# Nanobody variants against an MJ1316 domain protein

Target, a bacterial MJ1316 RNA cyclic group end recognition domain-containing protein: MIPIQDLFSKIRWDKEFGKGHFEIGYEDHWEEKIIRIAFKKIVFEEGNHFSFQIKLGGEMVTIPFHRIKEVYRDGGIIWQRSR

Starting nanobody: QVQLVESGGGSVQAGGSLRLSCAASGRTVSSLDMAWFRQAPGKERENVAVIDGLFGTTYYAESVKGRFTISRDNAKNTVYLQMNSLKPEDTAVYYCAARKPNFGYGSDASLFDYWGQGTQVTVSS

Predicted starting complex, target first:
Amino acid sequence: MIPIQDLFSKIRWDKEFGKGHFEIGYEDHWEEKIIRIAFKKIVFEEGNHFSFQIKLGGEMVTIPFHRIKEVYRDGGIIWQRSR
Amino acid sequence: QVQLVESGGGSVQAGGSLRLSCAASGRTVSSLDMAWFRQAPGKERENVAVIDGLFGTTYYAESVKGRFTISRDNAKNTVYLQMNSLKPEDTAVYYCAARKPNFGYGSDASLFDYWGQGTQVTVSS
């Protein structure tokens, strides 16, 4: 399993691979489930290499990259890790 | 506003080396997707190398893998392209380009917002 940052860079830069529709699944400890969100809805802060932001219910929420458990391309899982 | 100025172009015999520099101002190069493109006569502008503004990872066109290396010097706010084992087919105008990091995008030139004026590289056989 490749590192998540290498996968994200491949999504961003590989001309053919990057044409897909990508989703990430991150763990929500409070609800003990995986939440899926479109990769294009992720917001990166300048210089922040450890977490990303998403807008949930009108709030910006910061999620560490290590909470990402799954990545999907066109509905099919392409990356996952336990826990 | 990001301004990019290339330097280091010139003429070299096949098998030789050149290092291109791209001095940036306006934003730090570590916060940007930085790329080198090239355009040979009669051809479309093509990406040759990228250094990713999010993770600092690099990507290379297949035609230059193993021969070219992109790097950056954050203290000088400068990006480099080290070109080794040069071939006549590498002859082109080389451009430095930049954009704010985005998602799901390829390396097409239309996706980059800031450009230098280019520097000529000529490789003779």

The site spanned the target's helical residues Q5, F8, S9, R12, W13, F39 and F65 and loop residues including F44, E46 and H49. The nanobody began with CDR1 at E46, CDR2 against R12, W13 and the phenylalanines, and CDR3 reaching F39. Numbering is sequential along each chain, without an antibody scheme.

All structures and binding outcomes here were computed, not measured. Each variant was built from and compared with the incumbent, the best design up to then.

## 1. Positions 52 and 54

Swapping D to Q at position 52 and L to D at position 54, both in CDR2, had a strongly negative predicted effect. D52 had formed a salt bridge with the target's R12 and hydrogen bonds with S9 and W13, while L54 lay against R12 and F44. No reliable pose emerged, and either loss could have been responsible.

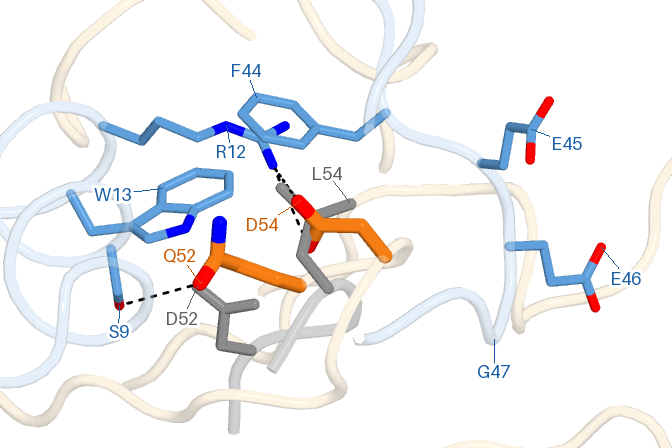
D52Q and L54D near the target's S9, R12, W13 and F44, with old side chains gray, new ones orange and target residues blue. Here and below, any dashes link polar atoms that lie close in one sampled model; the text follows the consensus of the predictions, so the two can differ.

## 2. Positions 52 and 104

With D to N at position 52 and G to D at position 104 in CDR3, the variant was expected to be a weaker binder. Its placement was uncertain. Asparagine kept aspartate's shape without its charge, suggesting that the bridge to the target's R12 mattered, though D104 could have contributed.

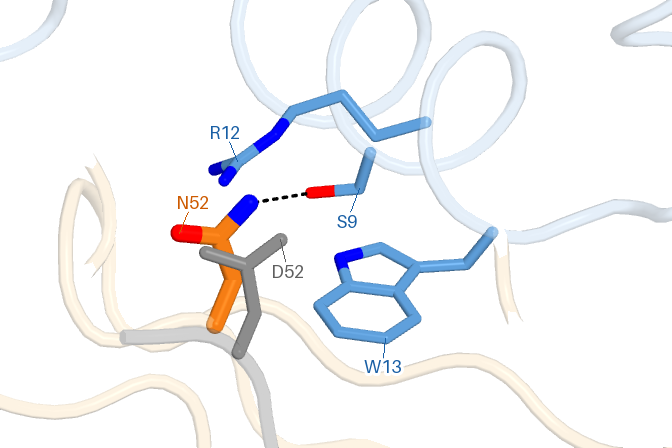
D52N beside the target's S9, R12 and W13.

## 3. Positions 102 and 104

N to H at position 102 and G to P at position 104 left predicted binding about unchanged. H102 only grazed the target's R12, losing N102's backbone hydrogen bond, and P104 made no lasting contact. That bond appeared dispensable.

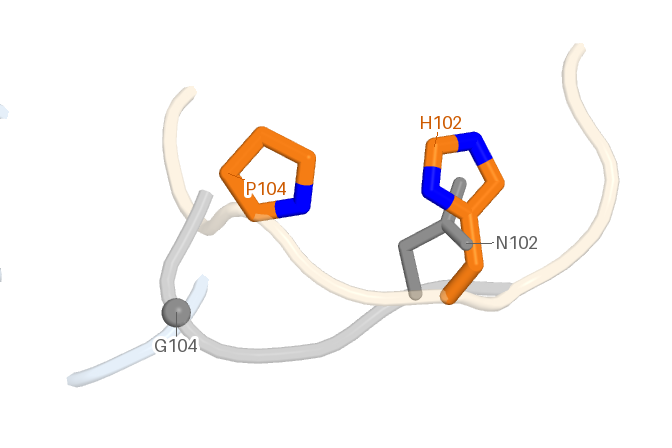
N102H and G104P, with the old binder overlaid on the new pose.

## 4. Positions 52 and 59

D to Q at position 52, paired with Y to L at position 59, gave a much weaker expected binder. The swaps removed the charge facing the target's R12 and a ring resting on its W13. Again, a variant lacking D52 could not be placed reliably.

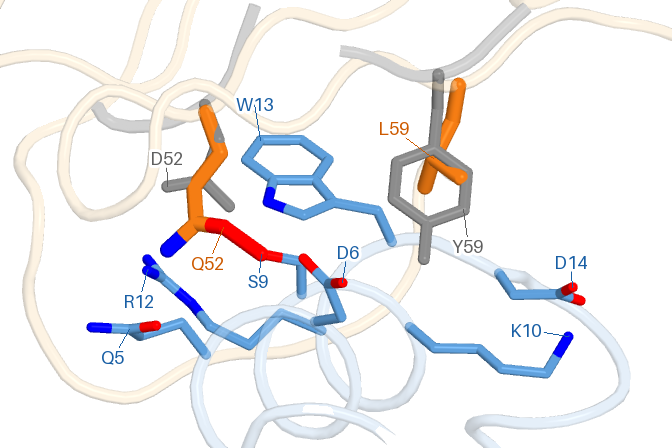
D52Q and Y59L near the target's S9, R12, W13 and D14.

## 5. Positions 103 and 106

The predicted effect of F to Y at position 103 and G to Q at position 106 was neutral. F103 had nestled against the target's F39, K40 and I42 through F44, whereas Y103 merely brushed R12 and I42. Q106 skimmed the target's G18. The contacts did not explain why losing that packing cost so little.

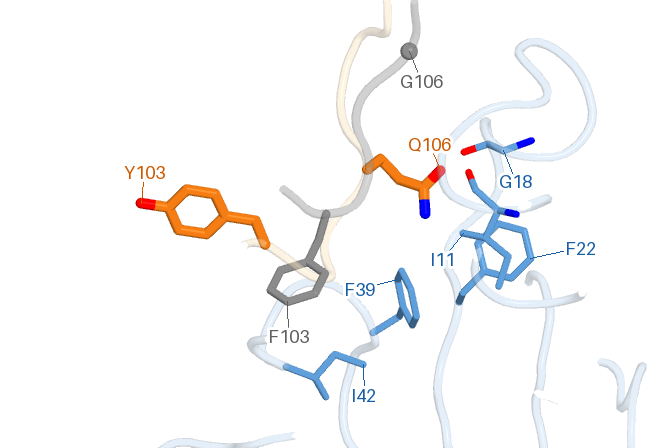
F103Y and G106Q near the target's G18, F39 and I42, with the old binder overlaid on the new pose.

## 6. Positions 55 and 107

F to W at position 55 and S to G at position 107 had a positive predicted effect, and both were carried forward. W55 kept the target's Q5, F8 and F65, traded F44 for H49, and hydrogen-bonded to the H49 backbone, which phenylalanine's side chain cannot do. G107 made only light contact, but nearby Y105 settled against the target's R12 and W13. Either swap could have helped.

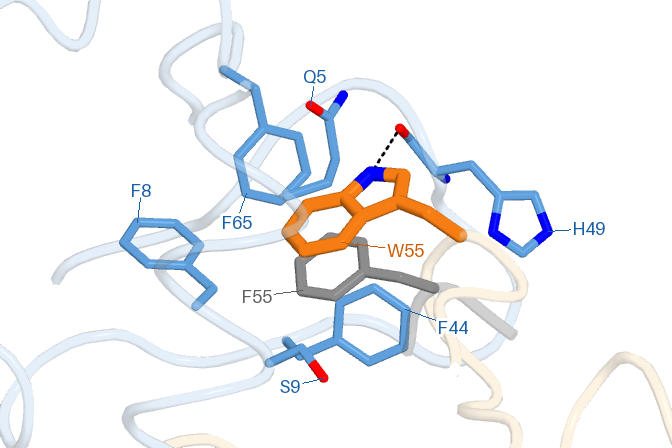
F55W among the target's Q5, F8, F44, H49 and F65.

## 7. Positions 55 and 57

Changing W to F at position 55 and T to K at position 57 made no appreciable predicted difference. F55 lost the target's H49, while K57 exchanged contact with S9 for a salt bridge to D6. These changes may have cancelled, or tryptophan may have offered little over phenylalanine.

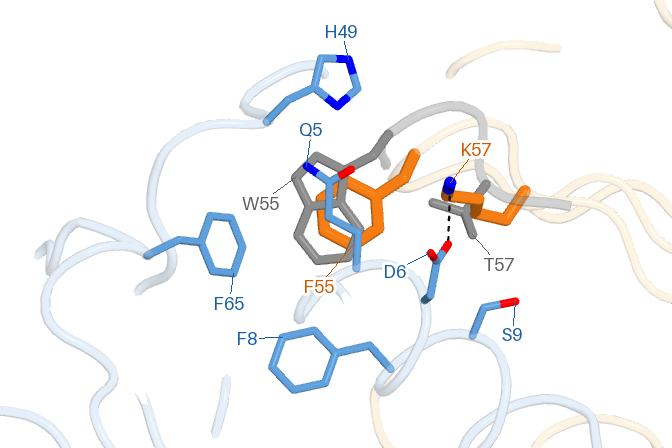
W55F and T57K near the target's D6, F8, S9 and H49.

## 8. Positions 105 and 106

A weaker binder was expected from Y to V at position 105 and G to A at position 106. Y105 had covered the target's R12 through K15, which valine hardly reached. A106 preserved a backbone hydrogen bond to the target's R12 and added contact with W13, making the shorter residue at 105 the likelier cause.

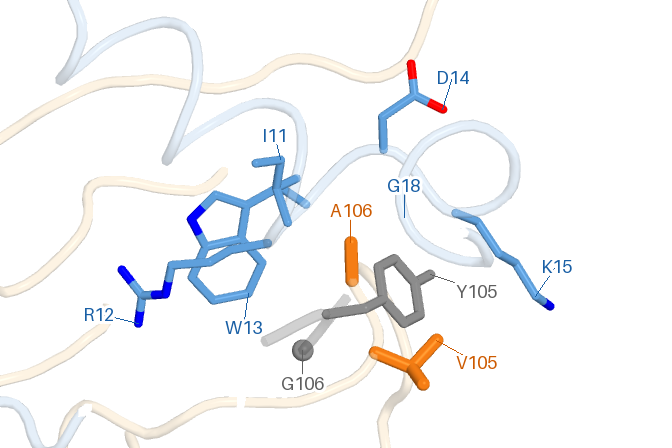
Y105V and G106A beside the target's R12, W13, D14 and K15.

## 9. Positions 55, 101 and 103

Together, W to S at position 55, P to A at position 101 and F to D at position 103 had a large negative predicted effect. All the original residues had met target phenylalanines, with P101 on F44. No dependable pose remained, plausibly because small or charged replacements covered that oily surface poorly.

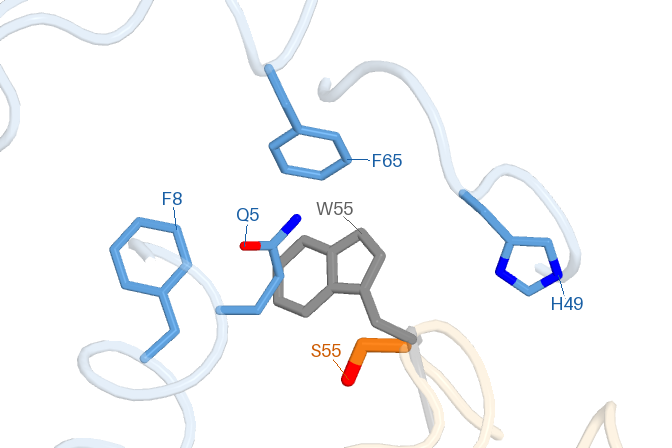
W55S near the target's Q5, F8, H49 and F65, with the variant overlaid on the earlier pose.

## 10. Positions 55 and 101

The variant with W to T at position 55 and P to E at position 101 was expected to bind far more weakly. Its pose was unresolved even with F103 intact. Losing the ring against the target's F8 and F65, or putting charge near its F44, could explain this.

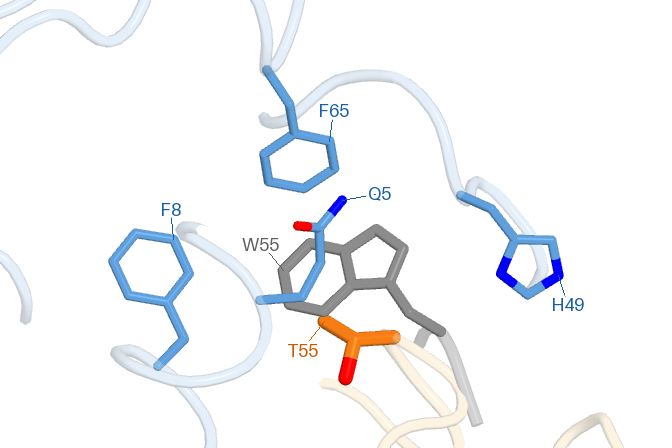
W55T near the target's Q5, F8, H49 and F65, with the variant overlaid on the earlier pose.

## 11. Positions 53 and 104

G to L at position 53 and G to A at position 104 produced a stronger expected binder, the new incumbent. Where glycine had made glancing contact, L53 leaned on the target's F44 and hydrogen-bonded through its backbone to H49. A104 only skimmed the target's R12, so the added hydrophobic contact was a plausible but unisolated cause.

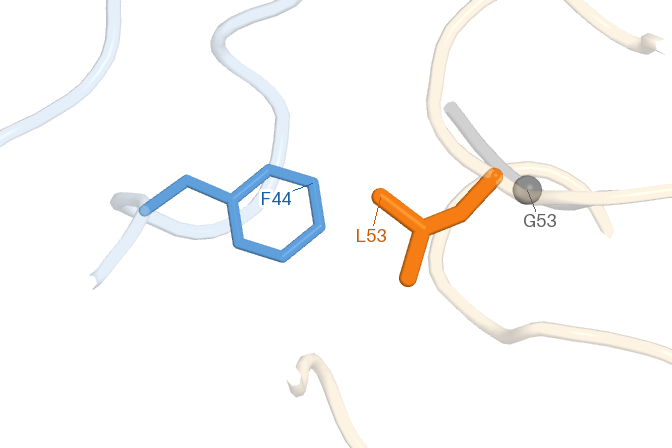
G53L beside the target's F44.

## 12. Positions 53 and 102

For L to I at position 53 with N to F at position 102, the predicted effect was negative. F102 kept the backbone bond to the target's R12. I53, however, lost the target's F44, and binder positions 53 through 55 lost their hydrogen bonds to H49. Isoleucine's branching near the backbone may have distorted the loop.

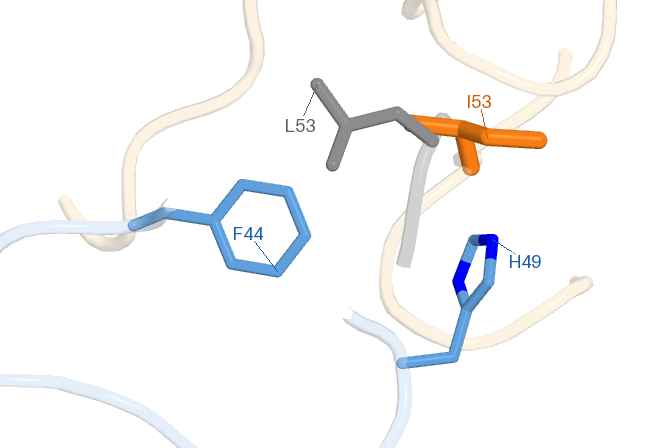
L53I near the target's F44 and H49.

## 13. Positions 27 and 103

R to N at position 27 in CDR1 and F to A at position 103 had a positive predicted effect, and both were kept. N27 gave up a salt bridge to the target's E46, and A103 lost F8, F39 and F65 while touching K40, I42 and F44. Meanwhile, the binder's Y105 moved onto the target's I11, F22 and F39 and bonded to the G20 backbone. Alanine may have made room for this rearrangement.

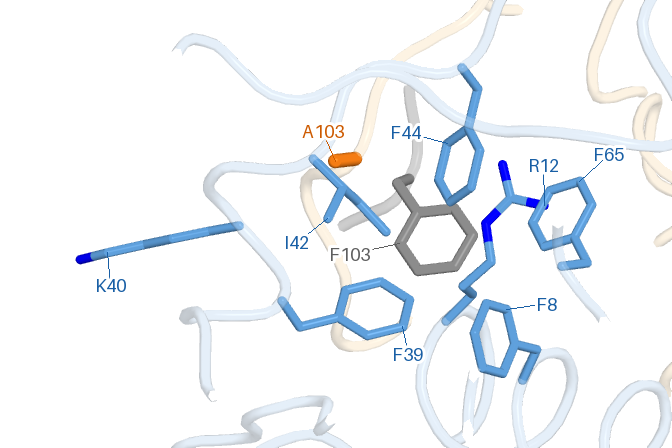
F103A among the target's F8, F39, K40, I42 and F44.

## 14. Positions 103 and 105

A to F at position 103 with Y to Q at position 105 was expected to weaken binding. F103 regained broad hydrophobic contact. Q105 lost the target's R12 and F22 but kept I11 and F39 and bonded to the G18 and G20 backbones. The binder's S31 also let go of the target's E46. Richer packing at 103 was apparently not enough.

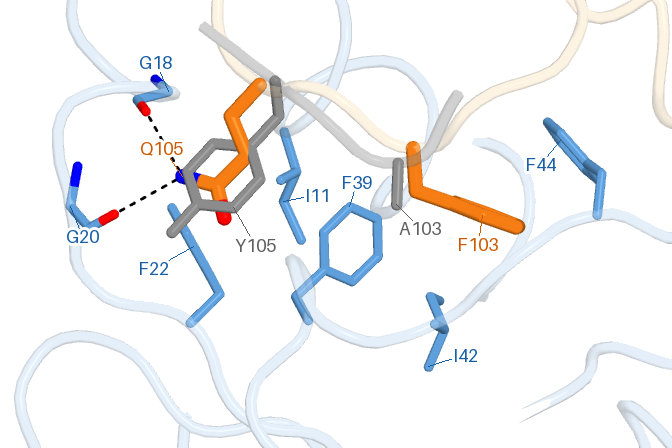
A103F and Y105Q near the target's I11, G18, G20, F39 and F44.

## 15. Positions 27 and 105

The predicted effect of N to R at position 27 and Y to Q at position 105 was negative. R27 restored the bridge to the target's E46, and Q105 made the same contacts as in the previous variant. Elsewhere, the binder's D108 lost a bridge to the target's K15. Both variants shared Q105, but neither tested it alone.

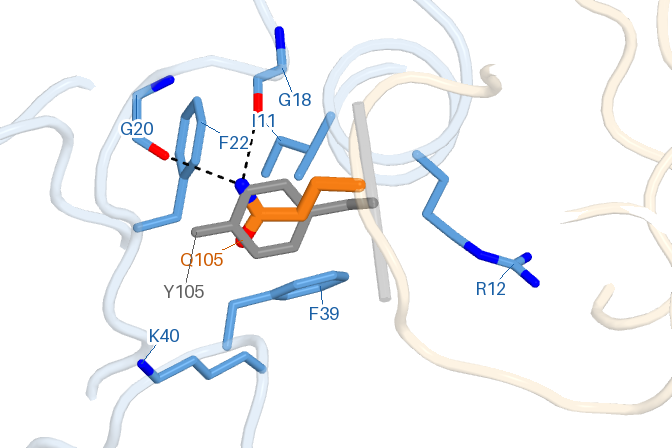
Y105Q near the target's I11, G18, G20, F22 and F39.

## 16. Positions 53, 104 and 105

Combining L to G at position 53, A to E at position 104 and Y to Q at position 105 yielded a stronger expected binder, and all were retained. L53 had already slipped off the target's F44, so glycine sacrificed little. E104 approached the target's R12 without a salt bridge, perhaps offering loose electrostatic attraction. Q105 repeated its backbone bonds, and the binder's A103 gained the target's F39. The value of Q105 seemed to depend on its companions.

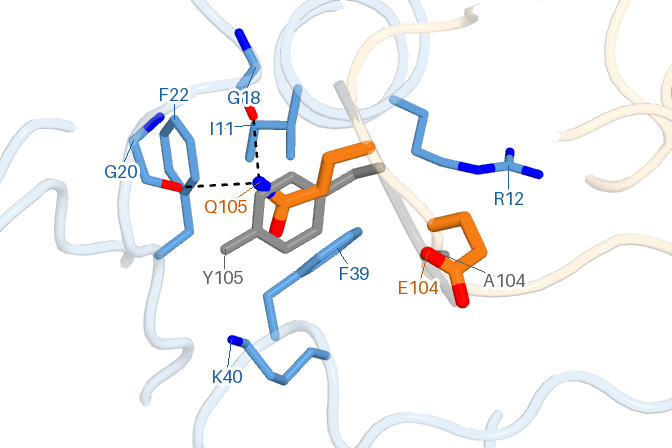
A104E and Y105Q near the target's R12, G18, G20 and F39.

## The resulting design

This last variant was the best overall, expected to be a far stronger binder than the start, with a confidently modelled interface. It differed from the start by N27, W55, A103, E104, Q105 and G107.

Final nanobody: QVQLVESGGGSVQAGGSLRLSCAASGNTVSSLDMAWFRQAPGKERENVAVIDGLWGTTYYAESVKGRFTISRDNAKNTVYLQMNSLKPEDTAVYYCAARKPNAEQGGDASLFDYWGQGTQVTVSS

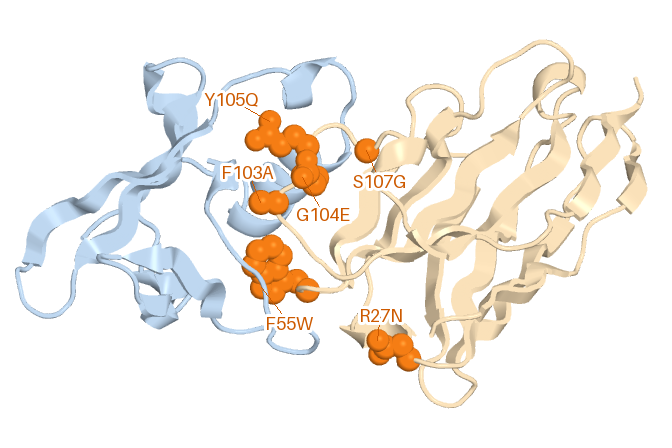
The final complex, with the target pale blue, the binder pale orange and side chains differing from the start as orange spheres.

The predictions favored a binder that surrounded the target's R12 and W13. Acidic D33 and D52 paired with R12, while binder residues V50, Y59 and F112 supplied hydrophobic surface for W13. They also favored an aromatic residue at 55 against the target's F8 and F65, with the binder's L54 and P101 covering F44.

In CDR3, the preferred combination was small A103, acidic E104 and Q105 bonding to the target's G18 and G20 backbones. Glycines at 106 and 107 made backbone bonds to the target's R12. Neither a ring at 103 nor a salt bridge from 27 was required.

Changes to avoid, all seen only alongside other swaps, were neutralizing D52, small polar residues at 55, isoleucine at 53 and valine at 105.